Q: The target is 1,4-dihydroxy-2-naphthoyl-CoA hydrolase from Pirellulaceae: MTNSSFPIVSDGSDEPSEPSFVTKRRVEFRDTDAAGIVHFSAFFPMMESAEHAFLRASGLSVMQEQESGGSLTWPRVAASCDYLSAARFEDVLQIALFVDHLGTKSVRYRFEFSRDGQPIAVGKLTAVCCHFLAGKLTSVVIPDSVREAISTPVRDS

The starting minibinder is: GDDPIMILYLANEDEDDIEVVYFLYVDDETGDIVVKNENGEVVATASSDAKSLRVYIEDGEAYFYFIYDDYEEVVIVDDDDQ

In silico complex, binder last:
């Protein structure tokens, strides 16, 4: 079962070695169990926050109104996370975001979490560019300006 | 909590429509990950002890892989069961 089909993503041999975006997040008490150790589940909201911060830094929004009506949005169709080493309350995690693949309608993000250079977790998300109108989501080709923005590394401010 | 930590959809580059939605929650008492379908029914759970998770939807089926130190669990949910 472990060799089953992940969504189509690079196997790591084509993955960029430099991040497109880096941000930091302090581990808060709400992220931890009673012993102060980060819950595995806490990484998913952290990935979402990092994705949103990357988009904002790139001049985009995760839900972007269109002049023609409706909004462009990024439903997730695949996710993964591997928890490699414990993180604790008050740790400051560095979250490095990589754009591993930029397809015609989709993007695959990789999130590397670290503390002082030590690996903590690796997460991945696949999102599809969709038009949301009248309660309906329809996949669309990534607009050229959006593709260019996502392809350009940017600094957290 | 009351808010999902992740929402997953059935969508790919070749499809015009989004059909299947799953919501991942955390049980506040146990820390477990709880997966619900659109109708609020629990279709999969993972212990808070999980070390790895992989989730995707293929051919109308949702695959939830939960990996622990010494075993793994795969839950396959058919969208026809919704």
């Amino acid at each position: 079962m472990t060799n089953s089909s992940f969504p189509i993503v690079s196997d790591g041999s084509d993955e960029p070695s430099e991040p497109s975006f880096v941000t930091k997040r302090r581990v808060e008490f709400r992220d931890t169990d009673a012993a102060g150790i980060v819950h595995f589940s806490a990484f998913f909201p952290m990935m979402e926050s990092a994705e949103h911060a990357f988009l904002r830094a790139s001049g985009l929004s995760v839900m972007q109104e269109q002049e023609s009506g409706g909004s462009l949005t990024w439903p997730r169709v695949a996710a993964s996370c591997d928890y490699l080493s414990a993180a604790r309350f008050e740790d400051v995690l560095q979250i490095a975001l990589f754009v591993d693949h930029l397809g015609t309608k989709s993007v695959r993000y990789r999130f590397e979490f670290s503390r002082d250079g030590q690996p903590i977790a690796v997460g991945k998300l696949t999102a599809v560019c969709c038009h949301f109108l009248a309660g309906k989501l329809t996949s669309v080709v990534i607009p050229d300006s959006v593709r260019e923005a996502i392809s350009t590394p940017v600094r957290d401010s | 909590g009351d808010d999902p930590i992740m929402i997953l959809y059935l969508a790919n580059e070749d499809e015009d429509d989004i059909e299947v939605v799953y919501f991942l929650y955390v049980d506040d008492e146990t820390g477990d990950i709880v997966v619900k379908n659109e109708n609020g029914e629990v279709v999969a759970t993972a212990s808070s002890d999980a070390k790895s998770l992989r989730v995707y939807i293929e051919d109308g089926e949702a695959y939830f892989y939960f990996i622990y130190d010494d075993y793994e669990e795969v839950v396959i949910v058919d969208d026809d069961d919704q």

A: All structures and outcomes here are computed predictions, untested by experiment.

Q: What happens with E13N, E15D and I33E in the binder?

A: The combination is predicted to be strongly deleterious, leaving no reliable pose. Originally, the binder's loop residues Glu13 and Glu15 hydrogen-bond to the target's Lys105, Ser106 and Ser139, while its Ile33, on strand 3, touches target Phe40 and Ser41. A charge beside that aromatic ring may be costly, but no change is isolated.

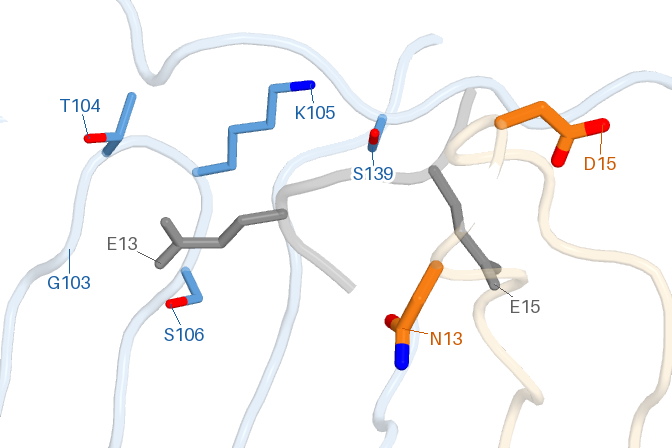
E13N and E15D overlaid on the earlier pose near target Lys105, Ser106 and Ser139, with old side chains gray, new ones orange and target residues blue. The close-ups each come from a single predicted structure, whose polar contacts are dashed; the discussion ignores those that don't recur across predictions.

Q: And I18V alone?

A: This is predicted to be beneficial. On binder strand 2, valine keeps isoleucine's contacts with target Cys130 and Leu137, including the backbone hydrogen bond to Leu137, and adds Ser139. The smaller hydrophobic side chain probably fits more comfortably. This design becomes the parent, the one that further changes build on.

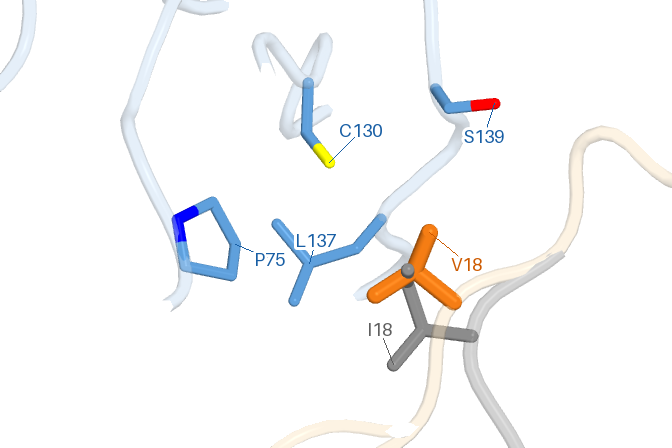
I18V beside target Pro75, Cys130, Leu137 and Ser139.

Q: What about L53V with Y56N?

A: The pair is predicted to be deleterious. Both sit on binder strand 5. Val53 keeps leucine's contacts with target Phe40 and Cys81 but no longer reaches Phe44, which may explain the cost. Position 56 only grazes the target either way.

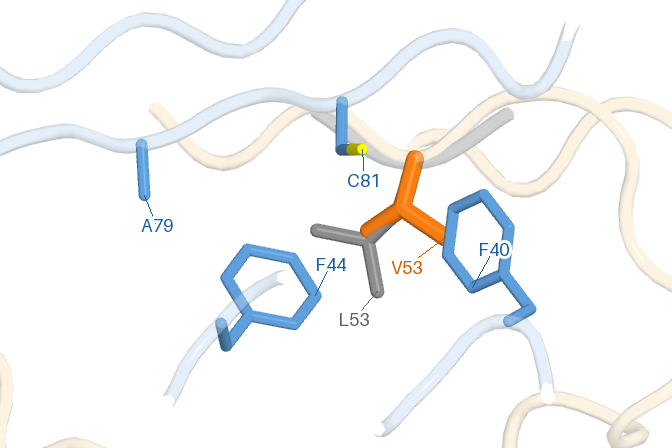
L53V with target Phe40, Phe44 and Cys81.

Q: How do V18T and L53K fare?

A: They are predicted to be strongly deleterious, and the model cannot place the binder reliably. Both put polar groups at hydrophobic contacts, threonine by target Cys130 and Leu137 and lysine by Phe40 and Phe44, so either could be responsible.

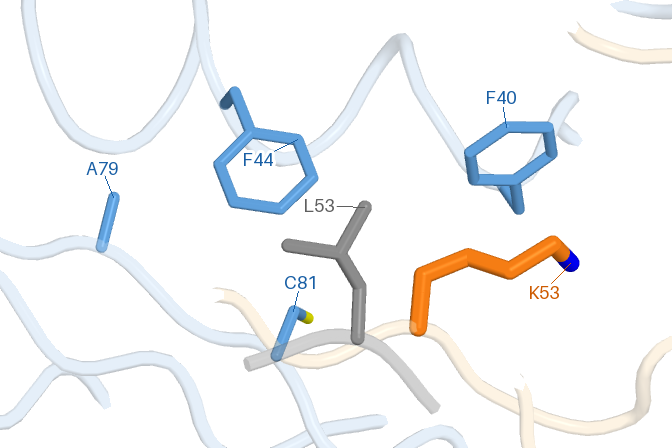
L53K with target Phe40, Phe44 and Cys81.

Q: Y9W, V18S and S52F?

A: This set is predicted to be strongly deleterious, with no dependable pose. In the parent, Tyr9 on strand 1 lies against target Pro75, Arg76 and Leu137. Tryptophan adds bulk there, serine strips hydrophobic surface from position 18, and phenylalanine cannot reproduce binder Ser52's side-chain hydrogen bonding near target Asp82.

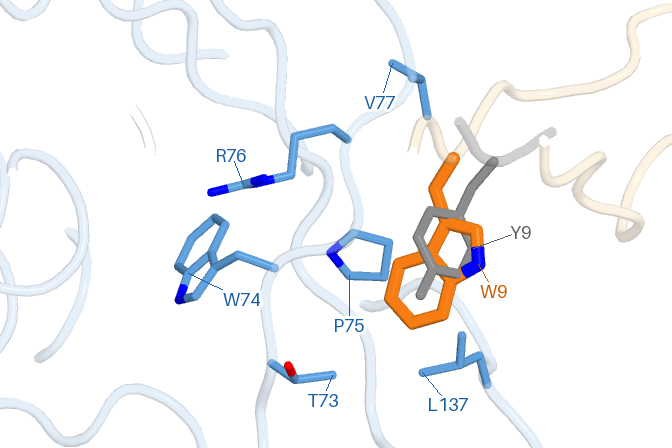
Y9W overlaid on the earlier pose near target Pro75, Arg76 and Leu137.

Q: What does V18I do alongside Y56R?

A: The result is predicted to be strongly deleterious. Binder Ile18 touches target Pro75 and Cys130 but loses Leu137 and Ser139, while Arg56 finds no lasting partner. Restoring isoleucine undoes the earlier gain, though arginine may add to the cost.

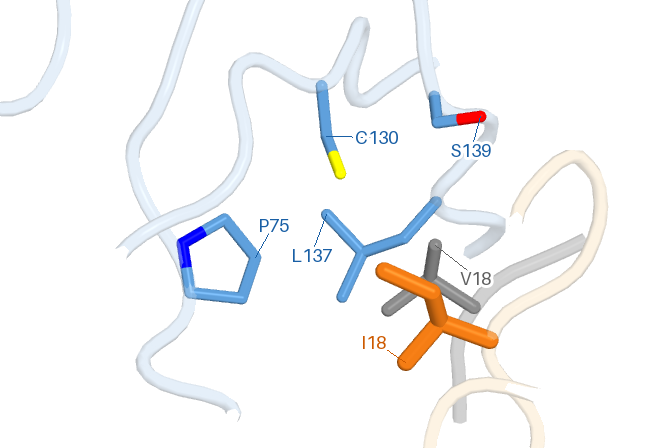
V18I among target Pro75, Cys130, Leu137 and Ser139.

Q: And M6F, A11M and L53S?

A: Together they are predicted to be neutral, so the parent stays. On binder strand 1, Phe6 adds target Arg76 and Leu125 to methionine's contacts with Phe44 and Ala79, and Met11 reaches Val128 and Ser139. Binder Ser53 loses target Phe44, so gains and losses may cancel.

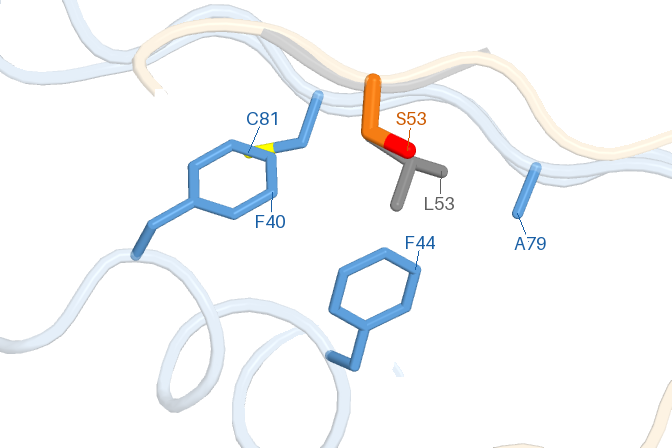
L53S facing target Phe40, Phe44 and Cys81.

Q: What about M6F with V20P?

A: This design is predicted to be beneficial and becomes the parent. Binder Phe6 again spans target Phe44, Arg76, Ala79 and Leu125, its ring plausibly filling this mostly hydrophobic patch better than methionine. Position 20, on strand 2, has no persistent target contact before or after, but proline could still contribute through the fold.

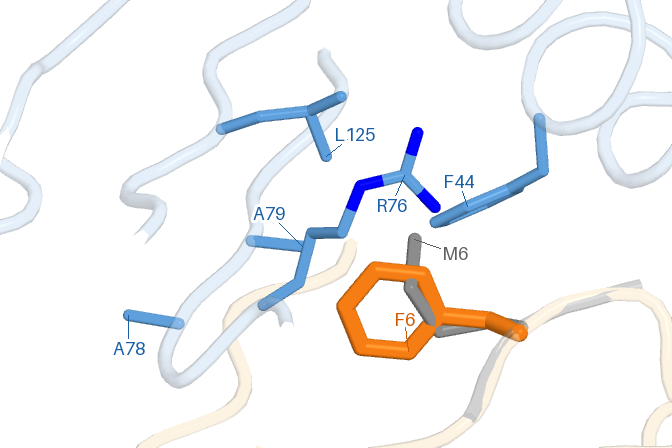
M6F among target Phe44, Arg76, Ala79 and Leu125.

Q: L8M and Y9R?

A: These are predicted to be strongly deleterious. Binder Met8 loses leucine's contact with target Val77, and Arg9 keeps the backbone bond to target Arg76 but stops packing against it. The binder shifts, and its Asp16 loses backbone pairing with target Ser139. Placing one arginine near another may be unfavorable.

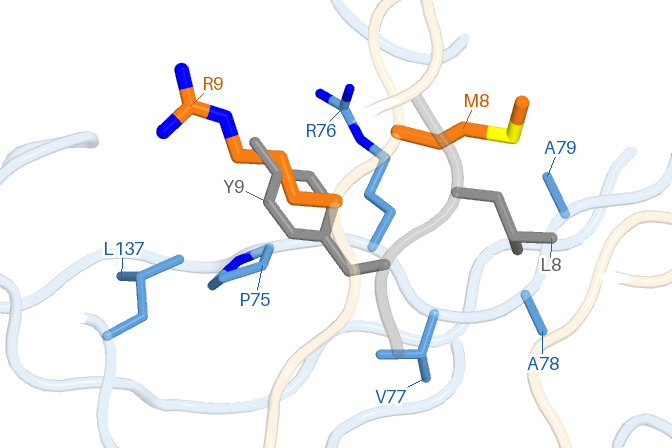
L8M and Y9R near target Pro75, Arg76, Val77 and Leu137.

Q: How about Y9W, I57V and G60A?

A: The trio is predicted to be strongly deleterious and yields no trustworthy pose. The parent's Ile57, on strand 5, touches target Asn3, and its loop residue Gly60 brushes Thr2. Tryptophan might crowd target Pro75 and Leu137, or losing glycine might strain the binder's loop.

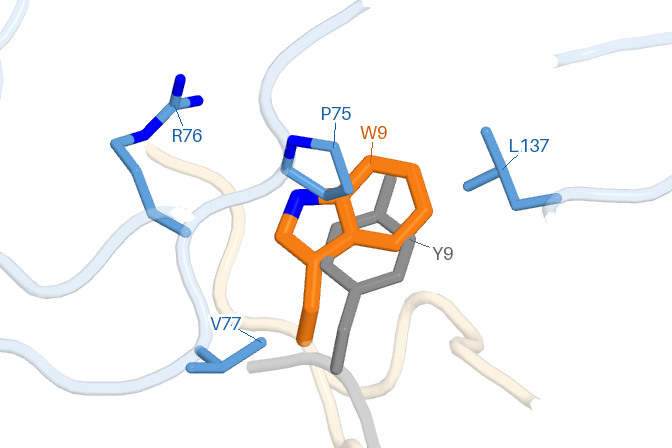
Y9W beside target Pro75, Arg76 and Leu137.

Q: And E13D, V18E and D80V?

A: They too are predicted to be strongly deleterious. Binder Glu18 gives up valine's contacts with target Pro75, Cys130, Leu137 and Ser139, suggesting that a carboxylate suits this hydrophobic patch poorly. The binder's loop positions 13 and 80 have marginal contact at most, before and after.

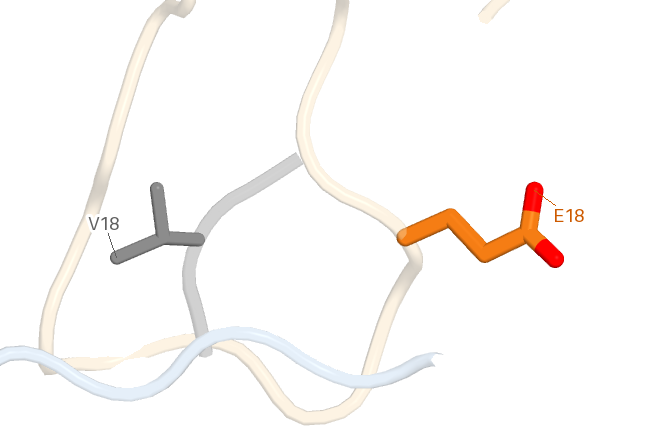
V18E with the old binder overlaid on the new pose, where no target residue is near enough to be drawn.

Q: What follows from N12D, G60N and Q82N?

A: The effect is predicted to be neutral, and the changes are not kept. Binder Asp12, on strand 1, touches target Met1 where asparagine skimmed nearby residues. Asn60 makes only glancing contact, and binder position 82 stays clear of the target. These peripheral positions seem to matter little.

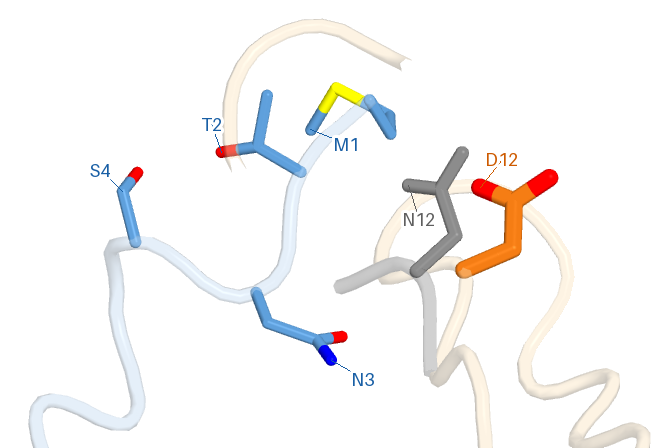
N12D near target Met1, Thr2, Asn3 and Ser4.

Q: A11G, V18S and A50E?

A: This combination is predicted to be strongly deleterious, without a credible pose. Glycine removes the binder methyl group touching target Phe6 and may loosen strand 1. Serine again makes position 18 polar, and Glu50 brings a loop charge near target Phe40. Their effects cannot be separated.

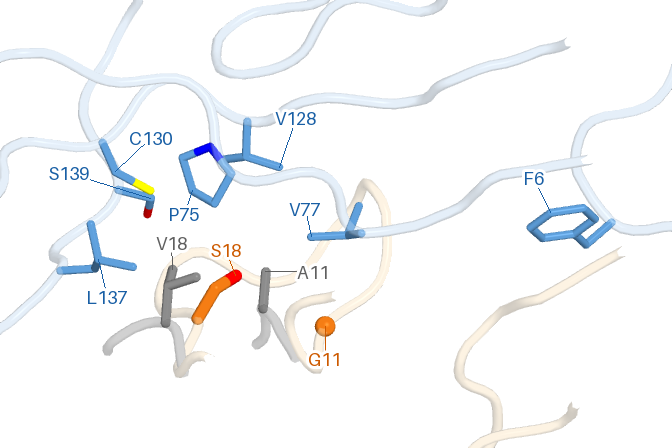
V18S and A11G near target Phe6, Cys130, Leu137 and Ser139.

Q: What about Y9W with L53E and I57H?

A: The design is predicted to be deleterious. Binder Trp9 and Glu53 keep their predecessors' contacts, so tryptophan can be accommodated, but His57 loses target Asn3 and binder Val18 separates from target Leu137. A charge against target Phe40 and Phe44 may also cost something.

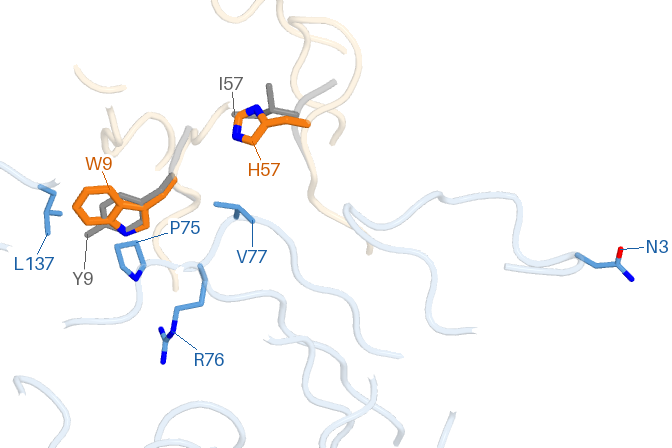
Y9W and I57H with target Asn3, Pro75, Arg76 and Leu137.

Q: And Y9F, L53F and G60F?

A: These are predicted to be strongly deleterious, and no convincing pose emerges. Binder position 9 loses its hydroxyl, position 53 gains a ring facing target Phe40 and Phe44, and a loop glycine becomes bulky. Crowding is plausible, but the contacts cannot identify the cause.

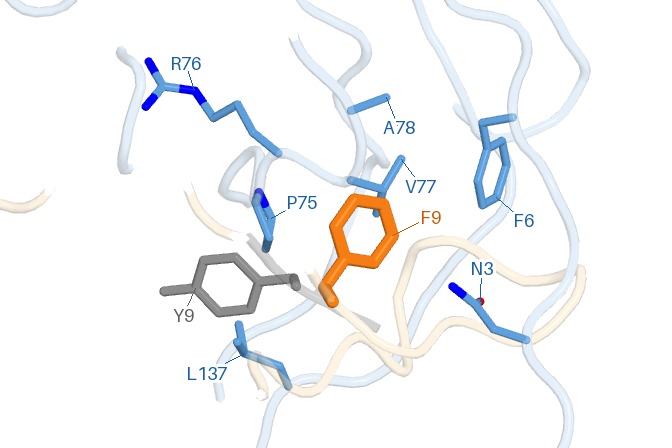
Y9F overlaid on the earlier pose by target Pro75, Arg76 and Leu137.

Q: What does G31L do by itself?

A: It is predicted to be neutral and is not kept. On binder strand 3, leucine touches target Asp33 and His39, whereas glycine only brushed His39. Hydrophobic contact with these polar residues apparently offers little.

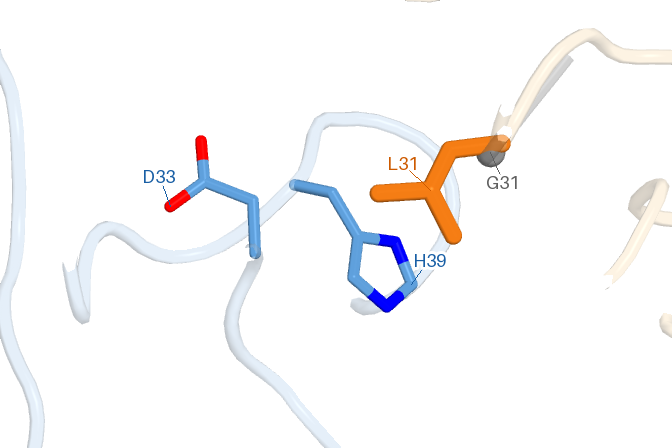
G31L next to target Asp33 and His39.

Q: L8W with E19W?

A: The pair is predicted to be deleterious. Binder Trp8 trades target Val77 for Ala78 and Ala79, while position 19, on strand 2, stays out of the interface. The binder's Ile5 loses target Phe44 and its Val55 stops packing against Ala79, suggesting that the large ring disturbs nearby contacts.

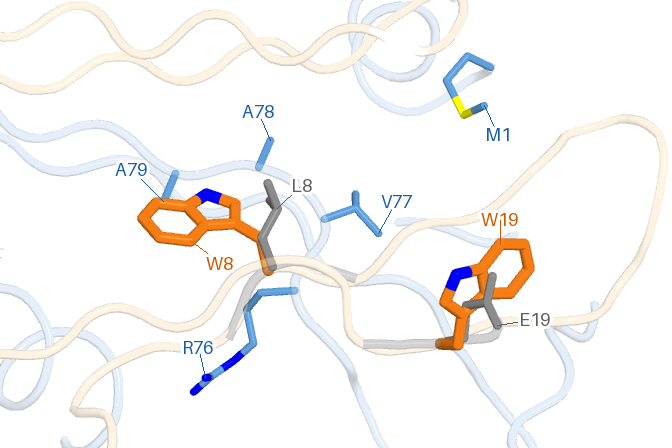
L8W and E19W with target Val77, Ala78 and Ala79.

Q: How do I7M, L8K and D17E fare?

A: They are predicted to be strongly deleterious. Binder Lys8 leaves target Val77 for Arg76 and Ala79, possibly bringing like charges together, and the pose moves. Binder Glu17 loses aspartate's salt bridge to target Lys136, while position 7 still only grazes Arg76.

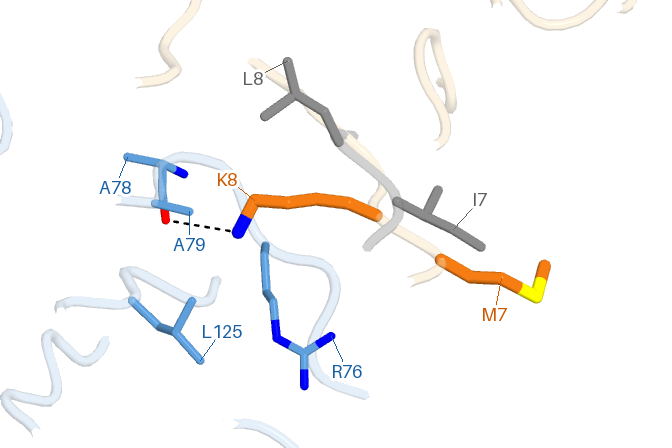
L8K and I7M near target Arg76 and Ala79, with the old binder overlaid on the new pose.

Q: And A11W, D17T and K51R?

A: This design is predicted to be beneficial and replaces the parent. Binder Trp11 keeps alanine's contact with target Phe6, extends to Lys105 and Val128, and hydrogen-bonds to Ser139. Binder Thr17 gives up the salt bridge to target Lys136, while Arg51, on strand 5, preserves the backbone bond to target Tyr83. Tryptophan's broad surface is the likeliest source of the gain, though it is not isolated.

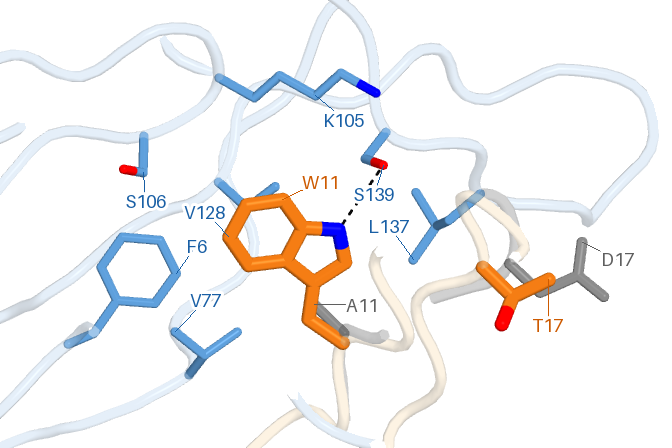
A11W and D17T near target Phe6, Lys105, Val128 and Ser139.

Q: Which design is best overall?

A: The one carrying M6F, A11W, D17T, I18V, V20P and K51R. It is predicted to be far better than the start, with a confidently modelled interface.

Its sequence is: GDDPIFILYLWNEDEDTVEPVYFLYVDDETGDIVVKNENGEVVATASSDARSLRVYIEDGEAYFYFIYDDYEEVVIVDDDDQ

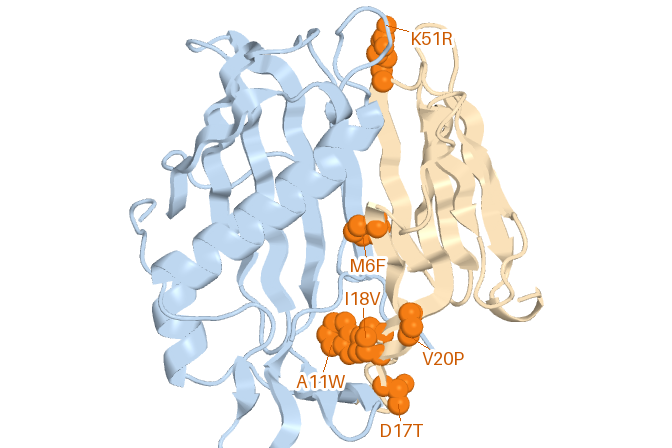
The final complex, with the target pale blue, the binder pale orange and side chains that differ from the start as orange spheres.

Q: What does this target want from a binder?

A: The predictions favor strands that pair with the target's backbone: binder Tyr9 with Arg76, Asp16 with Ser139, and Arg51, Leu53 and Val55 with Tyr83, Cys81 and Ala79.

Around these, they favor aromatic side chains at binder positions 6, facing target Phe44 and Leu125, and 11, facing Phe6 and Val128. Position 18 does best with a small hydrophobic valine against target Pro75, Cys130 and Leu137, the only gain traced to a single change. Binder Ile5, Ile33 and Leu53 cover the target's Phe40 and Phe44 region, while binder Asp16 and Ser52 supply polar partners for target Lys105 and Asp82.

The predictions disfavor polar or charged residues at binder position 18, charges facing target Phe40 and Phe44, and replacing binder Leu8 or Tyr9, although all that evidence comes from combined changes.